# Shaping an antibody interface against a DUF4287 domain-containing protein

The antibody Fv studied here covers a patch of helices and connecting loops on its target, a DUF4287 domain-containing protein. The patch mixes acidic and basic side chains with a few hydrophobic ones, and its loops offer exposed backbone for hydrogen bonding. All structures and binding effects described here come from computation, not measurement.

Target sequence: MSASRVMAPEPPADGAKPKGPASYFASIEKTYGRPVQEWLDLAGERLDEHPHMQVVSWLKSEHGMGHGHANAIVAYVRQARA

Starting antibody: VH: EVQLVQSGAEVKKPGESLKISCKGSGYEFGKSNLGWVRQMPGKGLEWMGIIFLFRLDARYSPSFQGQVTISADKSITTAYLQWSSLKASDTAMYYCARLTLLSENHYWGQGTLVTVSS VL: DIVMTQTPLSSPVTLGQPASISCRSSQSLVLLDGRTGLSWLQQRPGQPPRLLIYDASKRASGVPDRFSGSGAGTDFTLKISRVEAEDVGVYYCMQAIGGRATFGGGTKVEIK

Modelled complex:
């Protein structure tokens, strides 16, 4: 596969809150117990063959993600690959 | 259709090892999770731990940390629960379950009865 | 861990009459998106548990509409509007936030 692995951002050094999709990442880890890196990896694999909204829908139906959380994961991967 | 099929009942003696299995089918096993739940005779449900199958990341309830091992083999879509040295107090029904927060994608195996007696 | 406390322990009910089961969590189960991480399970005699209710109030597929869930935050209720013989069993509330499930102690529903 030619698409790069998207890495989870490092926490801001000054304690500032992350902006954009990454602002959800702390709550994602807290809610599902699964590391954000695994979510990014799962979404990245799906995005190689499926459009944004299909991957969001899959995260919601198969993994129980809330819509905002699923969208944040998918948006982050797409923004990092753009 | 999603199915979780567990290995058969076991009768063991204290001190023996045991590995029971849970085979998943009808879904993307390696991208999911699988939890283990104990039910002692006449008692309620107790969560033992979960494995996130993508990276094989197992996590345990504090009560079961160091008491059991949760593992999986993705090539045969099977998860395992292991004891290195069984105790009589391990006598219980053991369930595997795919638990999905806030959705109906929630499935249970049929259970494996483990009996440990001298 | 989030402690789940159920009452009553036993609920003997006359056929066709309602049953009500309470569950209290030690912490709020409300998630960032407003959903509630509370499920209800049914375990019939000799069977594994099955999902009845998720998101506090949503019935799983195939669950009769005589089952309803309500509540928010920390106080939740499962109601069976007209108990049938097939409803005999033990009912559990459950949460799984953070990948760590905890269960209520269970409520046995039986026909008197």

The prefixes H: and L: mark the antibody's heavy and light chains, and residues without a prefix belong to the target. Numbering is sequential along each chain. Each mutant is built on, and compared with, the best design so far, called the template.

At the start, CDR-H1 and CDR-H2 face the helix carrying Glu38, Asp41, Leu42, Glu45 and Arg46. CDR-H3 meets Ser61 through His63, while the light chain reaches Tyr24, Lys30 and Thr31.

## 1. H:F54L

For H:F54L, predicted affinity is up. In CDR-H2, H:Phe54 lies against Asp41, Leu42 and Glu45. Leucine keeps the hydrophobic contact with Leu42 and touches Glu38 in place of the other two acids, while H:Glu28 loses its hydrogen bond to Trp58. A smaller side chain may sit more easily among these carboxylates than a wholly nonpolar ring. This mutant becomes the template.

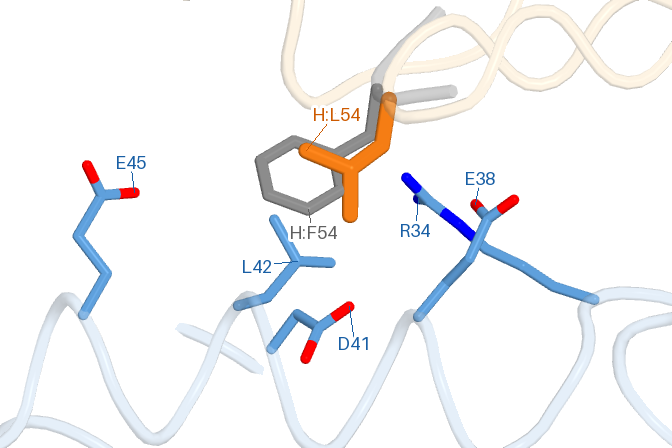
H:F54L beside Glu38, Asp41, Leu42 and Glu45, with the old side chain gray, the new one orange and target residues blue. Dashes in these pictures mark polar contacts in a single prediction; the text goes by what most predictions agree on, which may be fewer bonds.

## 2. H:S103P and L:G99A

Given H:S103P and L:G99A, the antibody is expected to bind far worse. In the template, H:Ser103 of CDR-H3 hydrogen-bonds to the Ser61 backbone, and L:Gly99 of CDR-L3 grazes Thr31, Tyr32 and Gly33. The mutant cannot be placed reliably on the target. Proline removes a hydroxyl and restricts the backbone, and alanine adds a methyl where space may be short, so either could be responsible. Neither is kept.

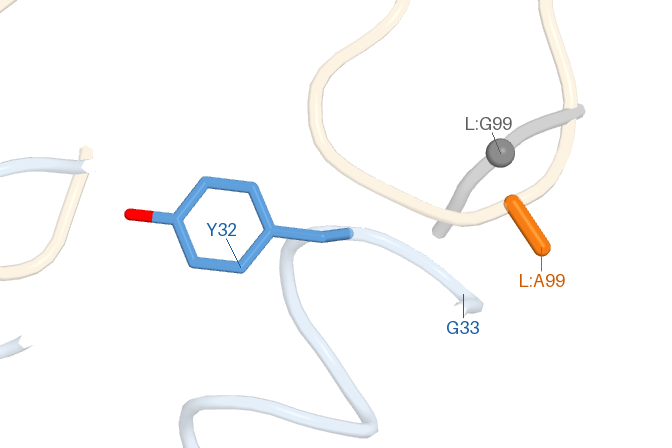
L:G99A laid onto the template's pose, near Tyr32 and Gly33.

## 3. H:E28D and L:G99V

H:E28D with L:G99V leaves the template far ahead in predicted binding. H:Glu28 in CDR-H1 forms a salt bridge with Arg46, and aspartate offers the same charge with less reach. Valine puts a branched side chain where L:Gly99 skirts the target. The mutant's binding arrangement is too uncertain to tell these effects apart.

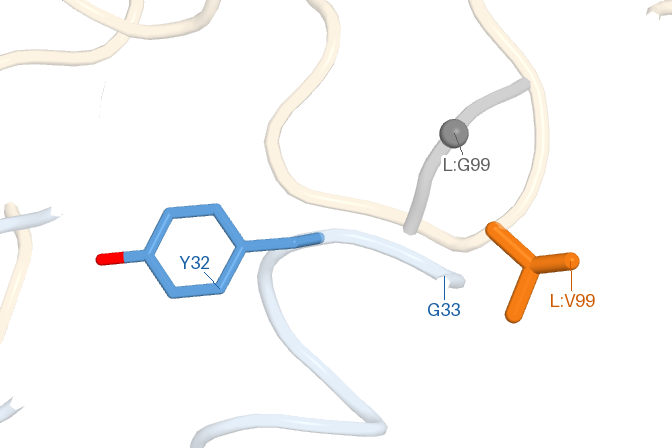
L:G99V superimposed on the template's pose, beside Tyr32 and Gly33.

## 4. H:T100L and L:A96F

With H:T100L and L:A96F, predicted affinity is sharply up. In CDR-H3, H:Thr100 rests only on His63, whereas leucine spans Glu62, His63 and Gly64, plausibly burying more surface. Nearby, H:Asn105 gains a hydrogen bond to Glu62.

In CDR-L3, L:Ala96 brushes Thr31, but phenylalanine finds no lasting partner on the target. L:Leu31 also loses its contact with Thr31, and L:Gly98 its backbone hydrogen bond to Lys30. This comparison alone cannot divide the credit, and both substitutions enter the template.

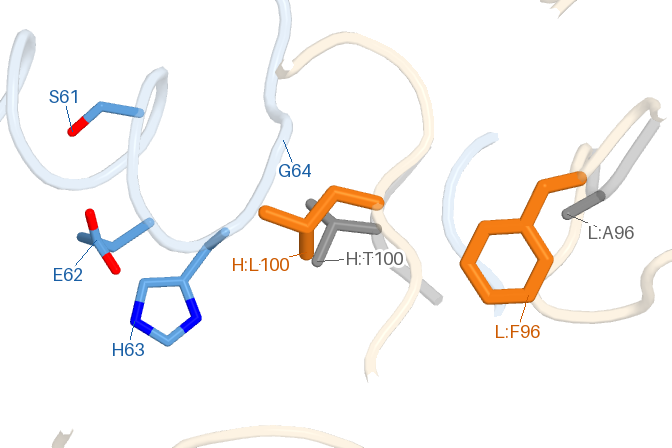
H:T100L and L:A96F, shown with Ser61, Glu62, His63 and Gly64.

## 5. H:L100T

If the antibody receives the reversion H:L100T, it is predicted to bind worse. Threonine still touches His63 and Gly64 but no longer Glu62, and H:Asn105 loses its hydrogen bond to that residue. A new backbone hydrogen bond between L:Gly99 and Tyr32 does not make up the difference. Because L:Phe96 stays in place, this mutant isolates a benefit of leucine, probably its longer nonpolar reach. H:Leu100 is retained.

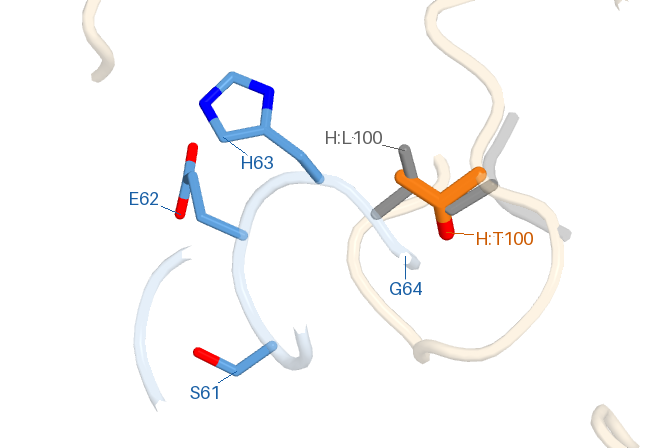
H:L100T next to Glu62, His63 and Gly64.

## 6. H:E28Y and L:G98A

Against the pair H:E28Y and L:G98A, the template holds a large advantage in computed binding. Tyrosine trades the salt bridge between H:Glu28 and Arg46 for packing and a hydrogen bond with Trp58. L:Ala98 preserves glycine's backbone hydrogen bond to Thr31. The cost may lie in the lost charge pair or in strain within CDR-L3, since glycine adopts backbone angles that alanine resists.

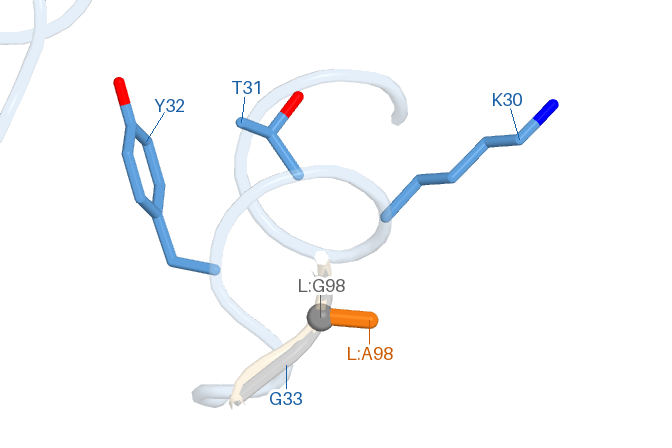
L:G98A alongside Lys30, Thr31, Tyr32 and Gly33.

## 7. L:G99Q

For L:G99Q, predicted affinity is steeply down. Glycine's faint contacts with Thr31, Tyr32 and Gly33 give way to faint ones with Tyr32, Arg34 and His63, and H:Arg55 comes away from Glu38. The contacts explain little of so large a loss. The loop may need glycine's small size or flexibility, which would also fit the alanine and valine mutants. The template keeps L:Gly99.

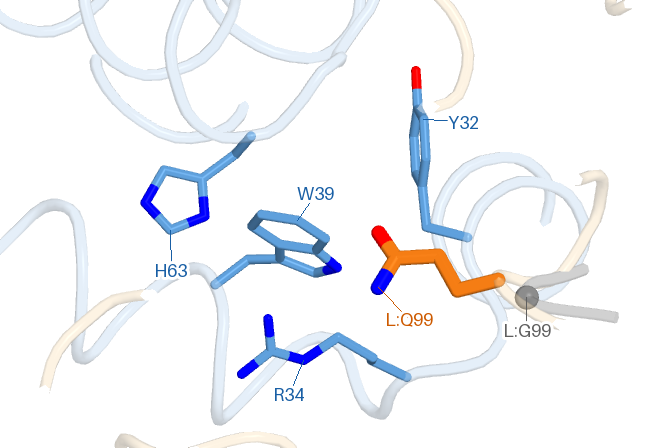
L:G99Q with Tyr32, Arg34, Trp39 and His63.

## 8. H:F52S

An antibody carrying H:F52S is expected to bind much more weakly. The ring of H:Phe52 in CDR-H2 lies against Gly33 and Arg34. Serine instead hydrogen-bonds to Glu38, the antibody shifts, and two salt bridges disappear: H:Glu28 with Arg46, and H:Arg98 with Glu62. The ring appears to brace the wider interface in a way that one hydrogen bond cannot, and it stays.

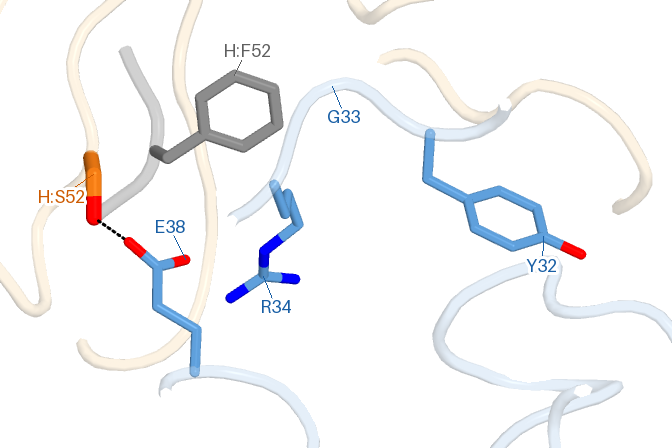
H:F52S near Gly33, Arg34 and Glu38.

## 9. H:K31S and H:S32E

Between the template and H:K31S with H:S32E, predicted binding strongly favors the template. In CDR-H1, H:Lys31 touches Leu42, pairs with Glu45 and makes a backbone hydrogen bond to Arg34. Serine retains only the last of these. H:Ser32 skims Arg34 and His63, and glutamate there skims only Arg34.

CDR-H3 loosens too, losing the H:Arg98 salt bridge and H:Leu100 contact with Glu62, as well as the packing of H:Ser103 against Ser61. Either the shortened side chain or the added charge could be the cause, and both are set aside.

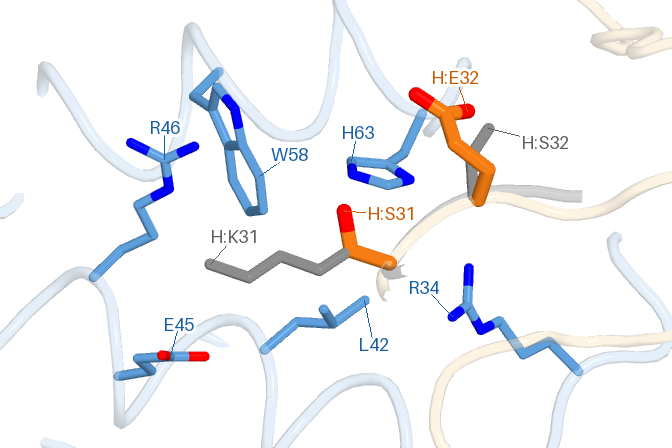
H:K31S and H:S32E among Arg34, Leu42, Glu45 and His63.

## 10. H:L100N and H:Y107R

With H:L100N and H:Y107R, computed affinity is far down. Asparagine puts a polar amide where leucine covers Glu62 through Gly64, and arginine replaces a CDR-H3 tyrosine that only just reaches Glu62. No dependable placement emerges for the mutant. Lost nonpolar packing is a reasonable guess, although the arginine may also contribute. The template is unchanged.

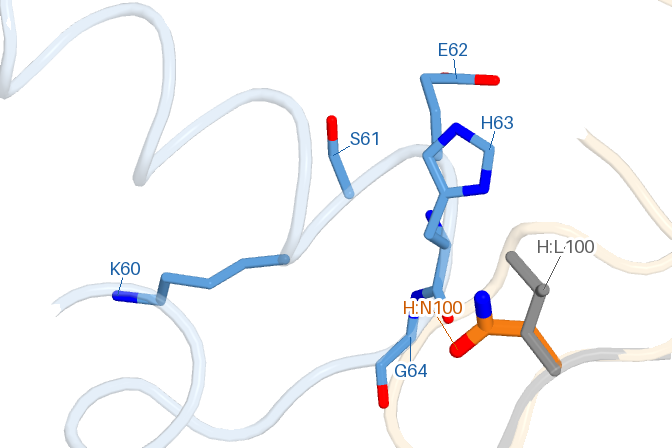
H:L100N overlaid on the template's pose, along Lys60 through Gly64.

## 11. H:K31Y

Given H:K31Y, the antibody is predicted to bind far worse. Tyrosine keeps the Arg34 and Leu42 contacts, replaces the Glu45 salt bridge with a hydrogen bond and packing, and reaches Trp58. It also removes a positive charge near Arg46, while L:Gly99 gains a backbone hydrogen bond to Tyr32. These apparently favorable contacts do not explain the result, though the rigid ring may be hard to accommodate. H:Lys31 stays.

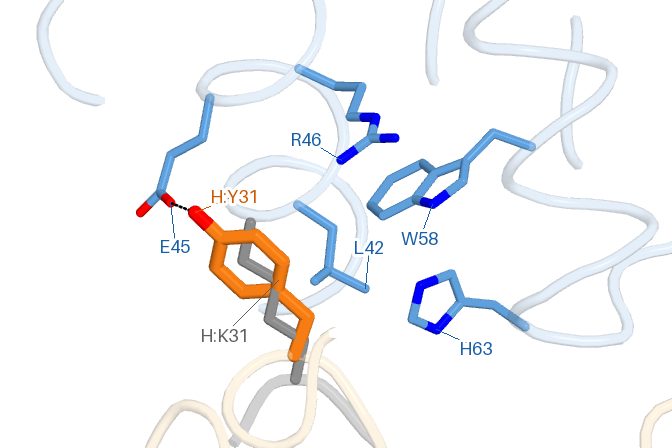
H:K31Y beside Leu42, Glu45, Arg46 and Trp58.

## 12. H:L100Y and L:G99E

H:L100Y with L:G99E falls far behind the template in modelled binding. A large ring replaces the leucine lying across Glu62, His63 and Gly64, and a charged side chain replaces the glycine beside Tyr32. The mutant's position on the target is unresolved. Since glutamine alone is costly at L:Gly99, glutamate may well be too, which leaves the effect of H:Tyr100 unknown.

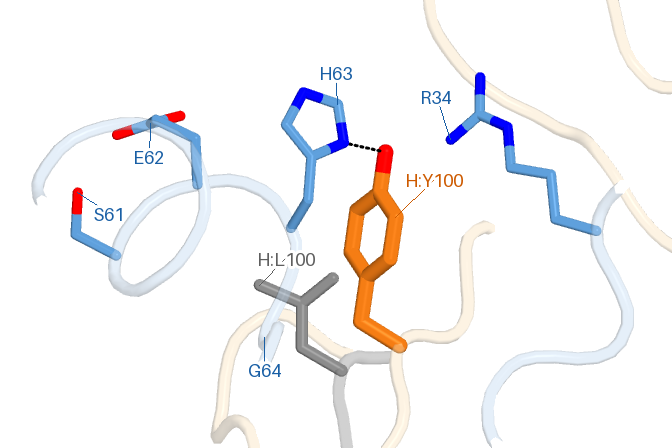
H:L100Y with Arg34, Glu62, His63 and Gly64.

## 13. L:I97L and L:G98D

For L:I97L with L:G98D, predicted affinity is down. In CDR-L3, L:Ile97 lightly touches Lys30 and Thr31, and leucine keeps only the latter contact. L:Asp98 maintains the backbone hydrogen bond to Thr31, but H:Leu100 loses touch with Glu62. A change in this loop's shape may be passed on to CDR-H3. Neither substitution is carried forward.

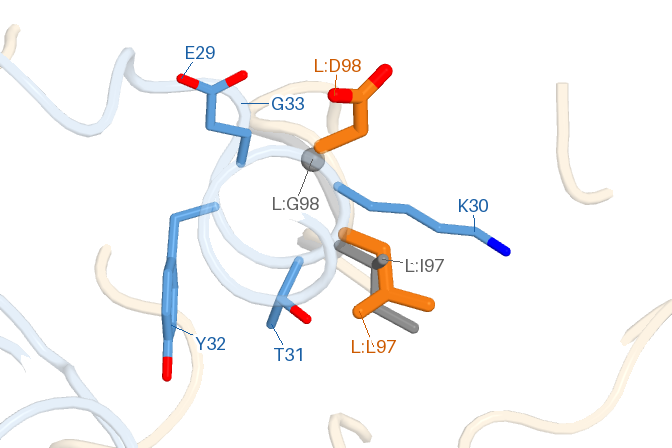
L:I97L and L:G98D along Glu29 through Gly33.

## 14. H:K31Y and H:R55Y

If H:K31Y is combined with H:R55Y, binding is expected to be much weaker. H:Tyr31 again exchanges the Glu45 salt bridge for a hydrogen bond and packing. In CDR-H2, H:Tyr55 keeps arginine's contact with Glu38 but turns its Asp41 salt bridge into a hydrogen bond. Removing two positive charges beside these acids may matter, yet H:K31Y alone already brings a large loss, so the share of H:R55Y is unclear. The template stands.

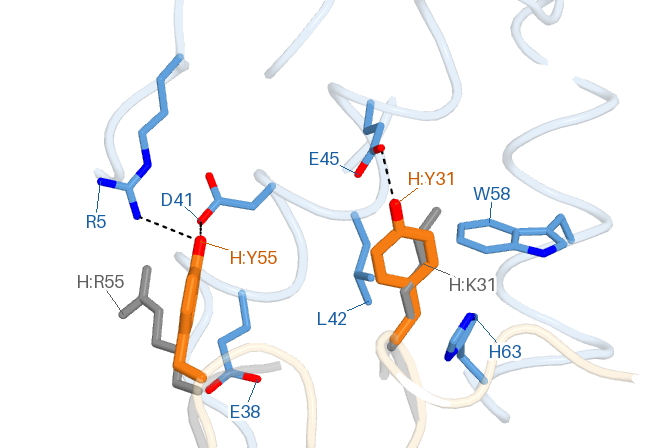
H:K31Y and H:R55Y facing Glu38, Asp41, Leu42 and Glu45.

## 15. H:L54Y and L:R35D

H:L54Y with L:R35D has the advantage over the template in predicted binding. H:Leu54 touches Glu38 and Leu42, whereas tyrosine rests on Asp41 and Leu42 and hydrogen-bonds to Glu45. Its hydroxyl may suit this acidic surface in a way that phenylalanine's bare ring does not.

In CDR-L1, L:Arg35 has no consistent target contact, and aspartate just reaches Gly66. Elsewhere, H:Glu28 regains its hydrogen bond to Trp58, H:Leu102 gains a backbone hydrogen bond with Gly64, and H:Lys31 loses its own to Arg34. Either substitution could supply the gain, and both join the template.

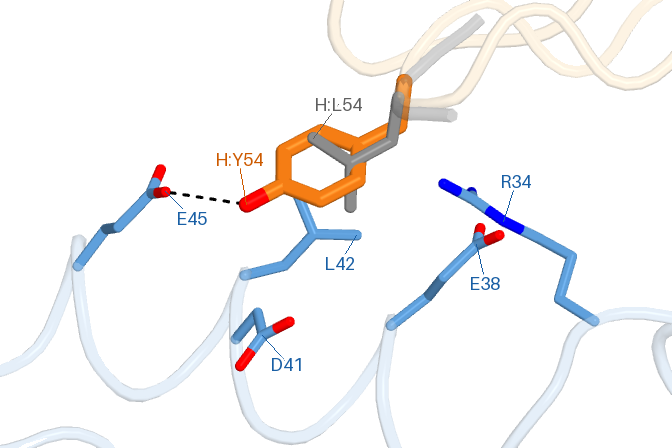
H:L54Y beside Glu38, Asp41, Leu42 and Glu45.

## 16. H:K31D

For H:K31D, predicted affinity is essentially flat. Lysine pairs with Glu45 but sits near the like charge of Arg46. Aspartate instead meets a like charge in Glu45, keeps the Leu42 contact and restores the backbone hydrogen bond to Arg34. H:Glu28 loses its bonds to both Arg46 and Trp58. Gains and losses seem to cancel, suggesting that positive charge is not essential here. The template keeps lysine.

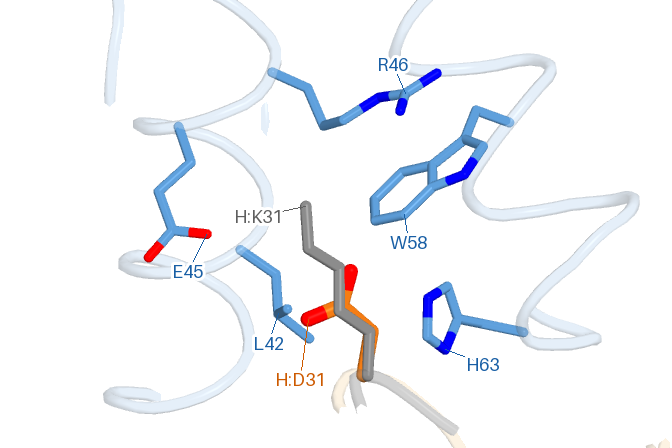
H:K31D near Leu42, Glu45, Arg46 and Trp58.

## The resulting antibody

Mutant 15 ranks highest overall. It differs from the start by H:F54Y, H:T100L, L:R35D and L:A96F, and is predicted to bind far better, with a confidently modelled interface.

Final antibody: VH: EVQLVQSGAEVKKPGESLKISCKGSGYEFGKSNLGWVRQMPGKGLEWMGIIFLYRLDARYSPSFQGQVTISADKSITTAYLQWSSLKASDTAMYYCARLLLLSENHYWGQGTLVTVSS VL: DIVMTQTPLSSPVTLGQPASISCRSSQSLVLLDGDTGLSWLQQRPGQPPRLLIYDASKRASGVPDRFSGSGAGTDFTLKISRVEAEDVGVYYCMQFIGGRATFGGGTKVEIK

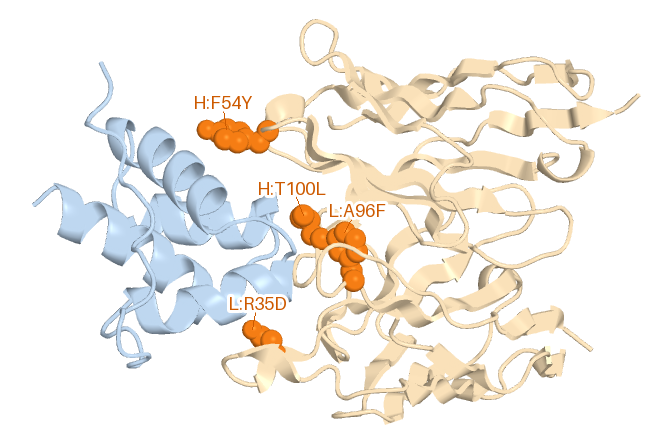
The whole complex, with the target pale blue, the antibody pale orange and the side chains that differ from the start as orange spheres.

## What this target wants from a binder

The predictions favor an interface carried mainly by the heavy chain. They support an aromatic ring at H:Phe52 against Arg34, and a medium-sized nonpolar side chain at H:Leu100 across Glu62, His63 and Gly64. H:Tyr54 combines packing on Leu42 with a hydrogen bond to Glu45, although its gain is seen only together with L:Asp35. Around these, the best design keeps salt bridges from H:Glu28 to Arg46 and from H:Arg98 to Glu62, plus CDR-H3 hydrogen bonds to the backbone of Ser61, Glu62 and Gly64.

At heavy-chain position 31, lysine and aspartate fare about equally, and both touch Leu42. On the light chain, L:Leu32 covers Tyr24, Gly68 and His69, and the predictions favor keeping L:Gly99 and, less certainly, L:Gly98.

They argue against adding side chains at those glycines, shrinking H:Phe52 to serine, putting a small polar residue in place of H:Leu100, or replacing H:Lys31 with a bulky tyrosine, even when the change brings a new hydrogen bond.